Client: A histidine sits amid the helical residues of the site on my target, an immunity protein from Pseudomonas. What does a nanobody need to bind there?

The target sequence is: MSNINDIVNSESPRDVVLFIVRNKSISYPMLDRLYNRNGWVNIGNNLELLKLVHNMRLEGLIDNSDGGIKKGPNWKEPAFMAENKYTLE

The starting nanobody is: DVQLVESGGGLVQAGGSLRLSCAASGFTSSNYIDTWGRQAPGKGREWVSGIDSSGGFTAYASSVKGRFTISRDNAKNTLYLQMNNLKPEDTALYYCARLDSDSGGKEYWGQGTQVTVSS

Structure prediction before any mutation:
């Protein structure tokens, strides 16, 4: 089975966020920690992660009205899920 | 007519605390990111902390994480930076900035407030 760290290291941060919120919510501190433990791969630093999440909210891909990050009205499945690239639970 | 004005800087001994304020006025946007940055003498600008317009999402540079807390009071249009356990390397001109997504991503800057941490 693939774990979230494998996906973080292989996919764009945008697609990682879309994947995480497909069936649950994540707190921003948890998302920050996920990238910190993976060396900020593909994003650079935590300010760029904040900018990404902000822009994804503006696009409607995520919703943060309850203080966390969850699926938004314009959420769409990241391409790697349609490709069955990972063994998911 | 948009303006960002910092205040709260000063001289403090190492280990001390300061709270910076940034008053925003004239903005009509609802979608923005506010940041604190700093610039020490003879060095480039360094971002310190950021917060989204809701106040729920925050980011910190590794050098200040755990010591600094960014917050906002939207009723007062004011951004704050609580700085604890200050160190001499925190000595810098601290400025706030707003990245205004409703204005095509235009960035606005304050003039800065000086923080000096003595040993």
């Amino acid at each position: 089975m693939s774990n979230i760290n494998d996906i973080v290291n292989s996919e764009s941060p945008r697609d990682v966020v879309l994947f995480i919120v497909r069936n649950k919510s994540i707190s921003y501190p948890m998302l920050d920690r996920l990238y910190n433990r993976n060396g900020w791969v593909n994003i650079g630093n935590n300010l760029e992660l904040l900018k990404l999440v902000h822009n994804m909210r503006l696009e409607g891909l995520i919703d943060n009205s309850d203080g966390g990050i969850k699926k938004g009205p314009n959420w769409k499945e990241p391409a790697f899920m349609a490709e069955n690239k990972y063994t998911l639970e | 007519d948009v303006q960002l004005v910092e205040s709260g800087g000063g001289l403090v001994q190492a280990g001390g605390s300061l709270r910076l304020s940034c008053a925003a006025s004239g903005f009509t946007s609802s979608n923005y990111i506010d940041t604190w940055g700093r610039q020490a003498p003879g060095k480039g600008r360094e971002w310190v902390s950021g917060i989204d317009s809701s106040g729920g999402f925050t980011a910190y540079a590794s050098s200040v994480k755990g010591r600094f807390t960014i917050s906002r009071d939207n009723a007062k249009n004011t951004l704050y930076l609580q700085m604890n356990n200050l160190k001499p390397e925190d000595t810098a001109l601290y400025y706030c900035a707003r990245l205004d997504s409703d204005s095509g991503g235009k960035e606005y800057w304050g003039q800065g407030t000086q923080v000096t941490v003595s040993s």

Consultant: Every structure and outcome here is computed from a model of the interface, and none is measured. Numbering runs sequentially along each chain, without an antibody scheme.

That histidine is target H54, which hydrogen-bonds to binder S101 and lies against binder I33. Nearby, binder F57 rests on a largely nonpolar patch, and framework residues W47, Y60 and K65 extend the nanobody's footprint. Each variant is compared with its parent, the best design so far.

Client: How would G50F change the binder's engagement with the target?

Consultant: It weakens predicted engagement. Binder G50, in CDR2, only grazes target L50, and with phenylalanine there the complex has no reliable pose. There is probably too little room for a ring, so glycine stays.

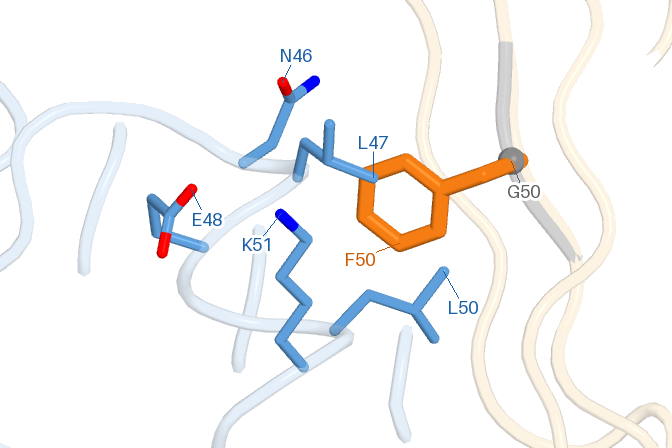
G50F is laid onto the parent's pose, with the old residue gray, the new one orange, and target residues including L47, L50 and K51 blue. Here and below, any dashes link polar atoms that lie close in one sampled model; the discussion ignores those that don't recur across predictions.

Client: Which binds more tightly, the D52E variant or the parent?

Consultant: The variant, by prediction, and it becomes the parent. In CDR2, aspartate hardly reaches target L50. Glutamate lies against target L50 and H54, hydrogen-bonds to that histidine and forms a salt bridge with target R57. Its extra methylene seems to bring the charge within reach. Binder S54 also gains a hydrogen bond to target N64, and binder L99 meets target K51.

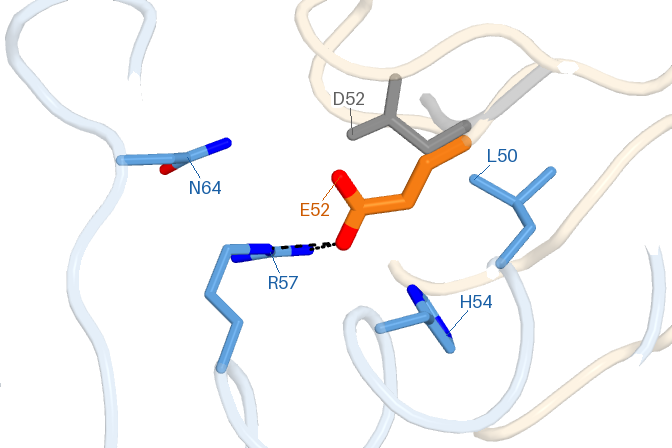
D52E is shown with target L50, H54, R57 and N64.

Client: Imagine the parent with only N31M added. How would its affinity compare?

Consultant: Predicted affinity is lower. Binder N31, in CDR1, touches target L58. Methionine adds target H54 and R57, and binder S101 picks up target L58 too. These added contacts do not explain the decline, and asparagine stays.

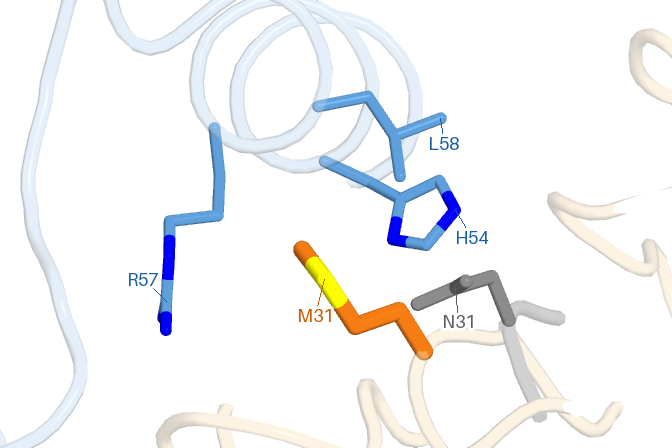
N31M is shown with target H54, R57 and L58.

Client: What would S101R do to engagement?

Consultant: It is predicted to weaken it greatly. Serine in CDR3 hydrogen-bonds to target H54, whereas the arginine variant cannot be placed with confidence. A long, charged side chain probably cannot fit where a small hydroxyl meets the ring.

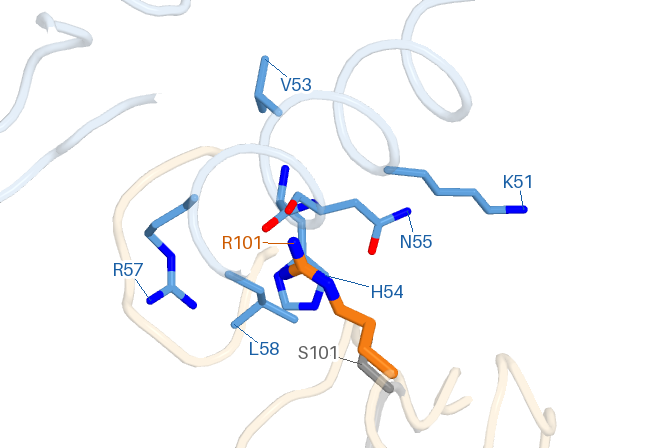
S101R is laid onto the parent's pose near target K51, H54, N55 and L58.

Client: Between N31W and the parent, which binds more tightly?

Consultant: The parent, in the model. Tryptophan keeps target L58 and adds target R57, but binder E52 loses its salt bridge to that arginine. Binder I33 also leaves target L50, and binder L99 leaves target K51. Accommodating the ring appears to cost contacts elsewhere.

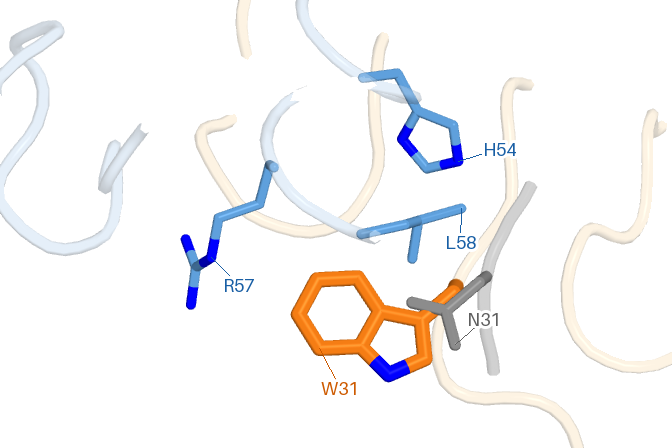
N31W is shown with target H54, R57 and L58.

Client: Suppose the only difference is S101F. How does affinity compare?

Consultant: It is expected to be far lower. Phenylalanine lacks the hydroxyl that bonds to target H54, and no dependable pose emerges. As with arginine, the lost bond and the added bulk could both matter.

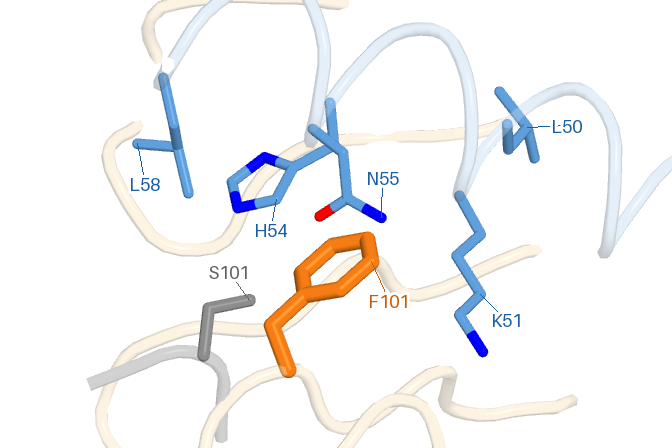
S101F is shown with target K51, H54, N55 and L58.

Client: How would A59N affect engagement?

Consultant: Modelled engagement weakens. This CDR2 alanine sits against target N46 and L50. With asparagine the binder shifts, and the new side chain instead hydrogen-bonds to target N55 and touches target L58. Binder S54 loses its bond to target N64, and binder K65 its salt bridge with target D32. The original spot seems to suit a small nonpolar group.

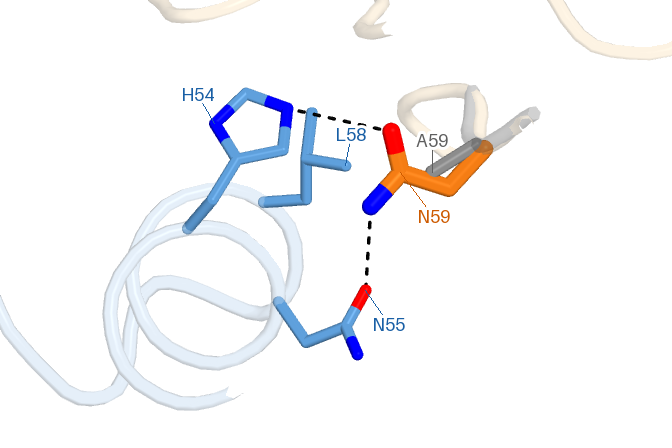
A59N is shown near target H54, N55 and L58, with the parent laid onto the new pose.

Client: Compare S54D with the parent. Which holds the target more tightly?

Consultant: The parent, by a wide predicted margin. Binder S54, in CDR2, touches target R57 and hydrogen-bonds to target N64, while aspartate yields no convincing pose. An acid beside arginine looks attractive, but binder E52 already pairs with it, and another negative charge may be repelled or costly to strip of water.

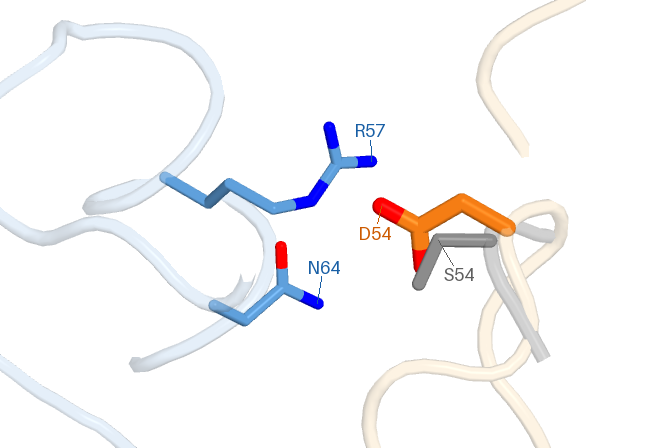
S54D is laid onto the parent's pose beside target R57 and N64.

Client: Imagine S54V instead. What happens to affinity?

Consultant: Predicted affinity is much higher, so the parent now carries D52E+S54V. Valine stays against target R57 but gives up the hydrogen bond to target N64, and binder L99 loses contact with target K51. The contacts alone do not explain the gain. Possibly valine's nonpolar surface covers the arginine's hydrocarbon stem better.

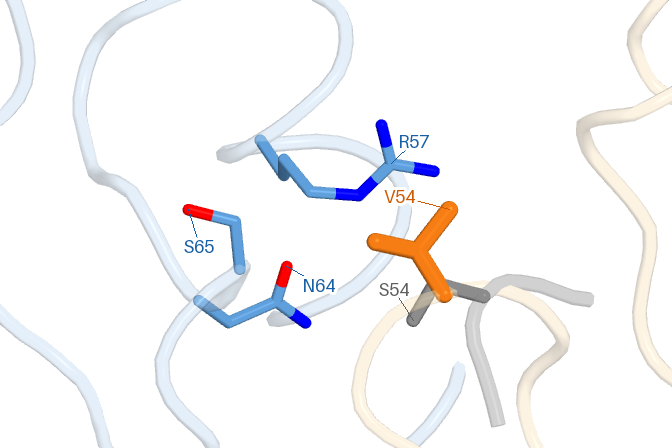
S54V is shown with target R57, N64 and S65.

Client: How would G50E change engagement?

Consultant: It sharply weakens computed engagement. Glycine just brushes target L47 and L50, and the glutamate variant has no trustworthy pose. Together with G50F, this suggests a cramped space, and burying a charge beside leucines may add to the cost.

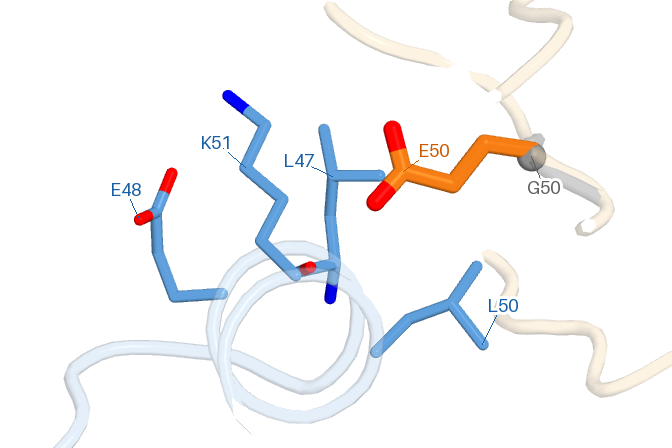
G50E is laid onto the parent's pose near target L47, E48, L50 and K51.

Client: With V54 now in the binder, which binds more tightly, S101F or the parent?

Consultant: The parent is predicted to bind far more tightly. The serine's hydrogen bond to target H54 is again removed, and the pose is again uncertain. The improvement in CDR2 apparently does not make this CDR3 position more tolerant.

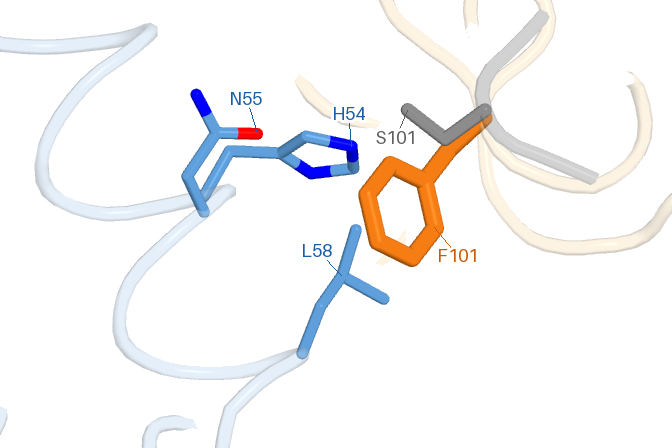
S101F is shown with target H54, N55 and L58.

Client: Picture a version differing only by S101V. How would its affinity compare?

Consultant: It is far lower in the prediction, with no reliable placement on the target. Valine is much smaller than phenylalanine or arginine, but it is branched and cannot hydrogen-bond to target H54. That points to a need for the hydroxyl, a very tight space, or both.

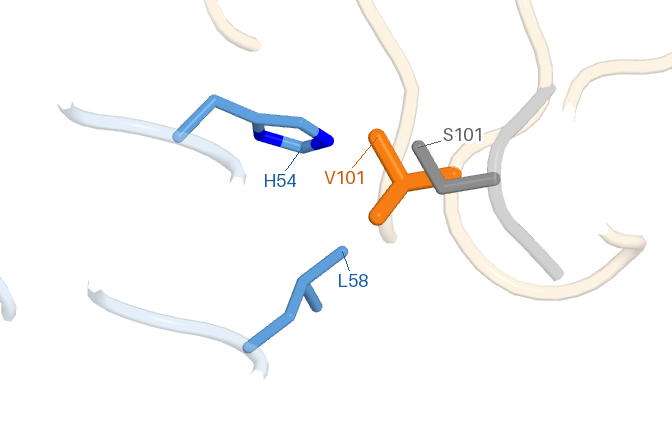
S101V is laid onto the parent's pose beside target H54 and L58.

Client: What does F57Q do to engagement?

Consultant: Predicted engagement falls steeply. This CDR2 phenylalanine lies across target Y28, V53, N64, G67, G68 and I69, and with glutamine the model finds no secure arrangement. A flexible polar amide is probably a poor substitute for a flat ring on that largely nonpolar surface.

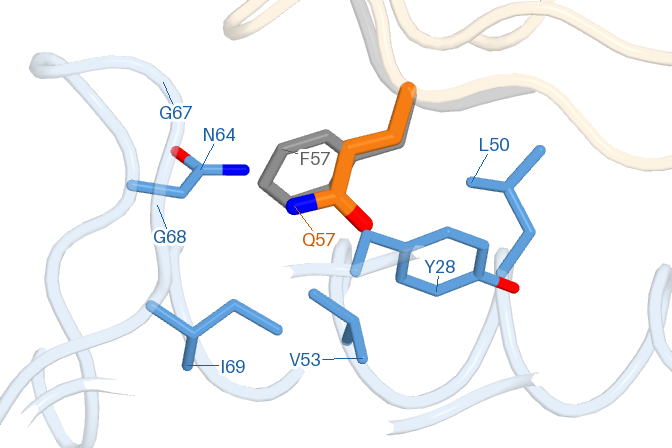
F57Q is laid onto the parent's pose among target Y28, V53, N64, G67, G68 and I69.

Client: Which is the tighter binder, V54K or the parent?

Consultant: Neither, as they look about equivalent in the model, and valine stays. Both side chains rest against target R57, despite lysine's like charge. Lysine may offer its hydrocarbon stem while pointing its charge away, supplying nonpolar surface that serine and aspartate largely lack.

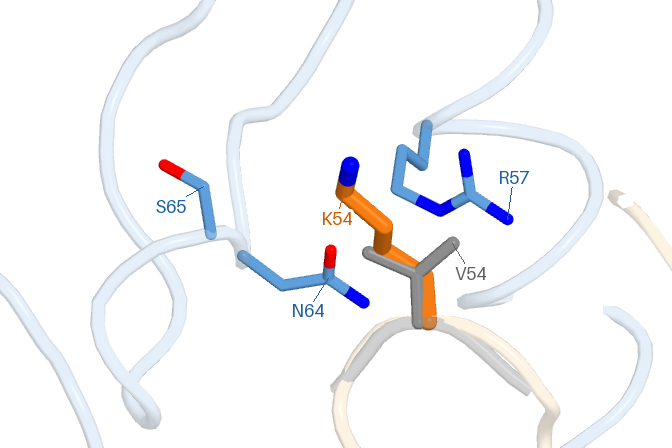
V54K is shown with target R57, N64 and S65.

Client: If G55K is the only mutation, how does affinity compare?

Consultant: Expected affinity is much lower. Binder G55, in CDR2, makes only glancing contact with target N64 and G67, and lysine leaves the pose unresolved. Its long, charged side chain may crowd that target loop.

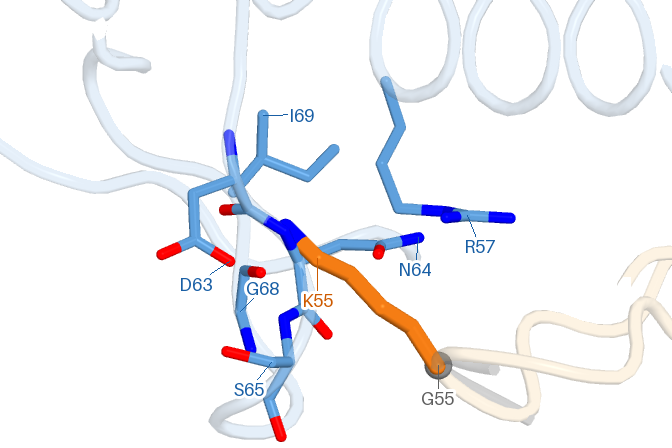
G55K is laid onto the parent's pose near target D63, N64, S65 and G68.

Client: How would E52N alter engagement?

Consultant: It greatly weakens modelled engagement. In this parent, binder E52 touches target L50, hydrogen-bonds to target H54 and N64, and pairs with target R57. Asparagine gives no credible pose. Being shorter and neutral, it presumably lacks both the reach and the charge for that network.

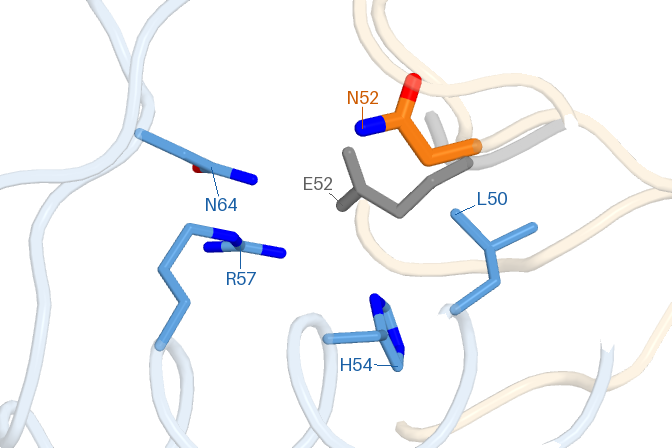
E52N is laid onto the parent's pose near target L50, H54, R57 and N64.

Client: Set E52Y against the parent. Which binds more tightly?

Consultant: The parent, and by far, according to the prediction. Tyrosine still contacts target L50 and H54, but glutamate's hydrogen bonds and salt bridge disappear. The binder shifts, breaking the hydrogen bonds from its N31 to target R57 and from its S101 to target H54. Filling the space seems insufficient without the carboxylate.

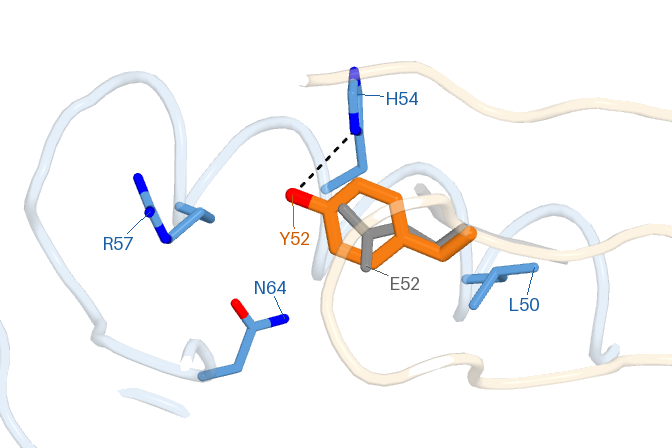
E52Y is shown with target L50, H54, R57 and N64.

Client: Imagine the parent with just G55A. How would its affinity compare?

Consultant: Predicted affinity is higher, and the mutation is kept. Where glycine only skims target N64 and G67, alanine settles against that asparagine, and binder L99 regains contact with target K51. A methyl group plausibly fills a gap too small for lysine.

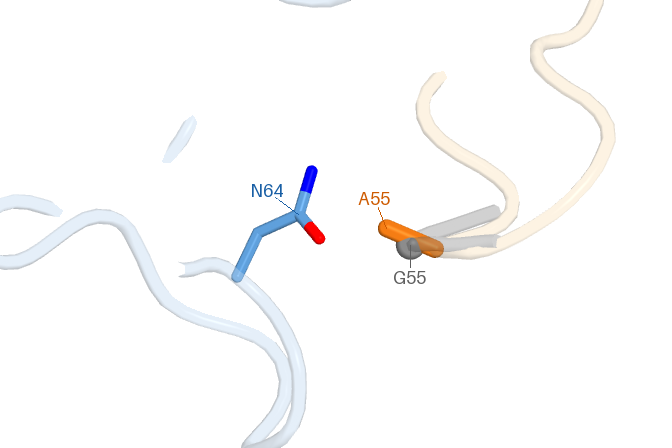
G55A is shown with target N64.

Client: Which design comes out best overall?

Consultant: D52E+S54V+G55A, which has a confidently modelled interface and is predicted to bind far better than the starting nanobody.

Its sequence is: DVQLVESGGGLVQAGGSLRLSCAASGFTSSNYIDTWGRQAPGKGREWVSGIESVAGFTAYASSVKGRFTISRDNAKNTLYLQMNNLKPEDTALYYCARLDSDSGGKEYWGQGTQVTVSS

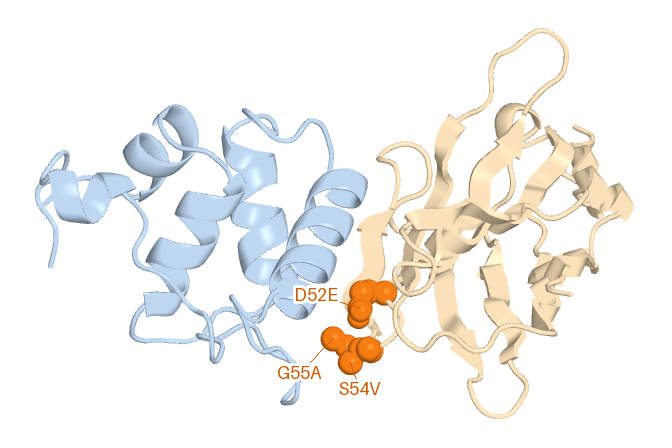
The whole final complex is shown with the target pale blue, the binder pale orange, and the side chains of D52E+S54V+G55A as orange spheres.

Client: So what does this target want from a binder?

Consultant: The predictions favor precise polar partners for target H54 and R57. Glutamate at binder position 52 has the length and charge to engage both, and serine at 101 offers the histidine a small hydroxyl. Binder F57 supplies an aromatic face for the patch around target Y28, V53 and I69.

Elsewhere in the binder's CDR2, they favor mostly compact residues: glycine at 50, alanine at 55 and 59, and valine at 54, where lysine does about as well. In CDR1, asparagine at 31 is preferred to methionine or tryptophan. Binder I33, T35, W47 and L99 add packing, the Y60 backbone bonds to target N46, and binder K65 pairs with target D32, though no variant tests these positions.

On the binder, the predictions argue against large side chains at 31, 50, 55 and 101, aspartate at 54, polar amides at 57 and 59, and shortening or neutralizing the acid at 52.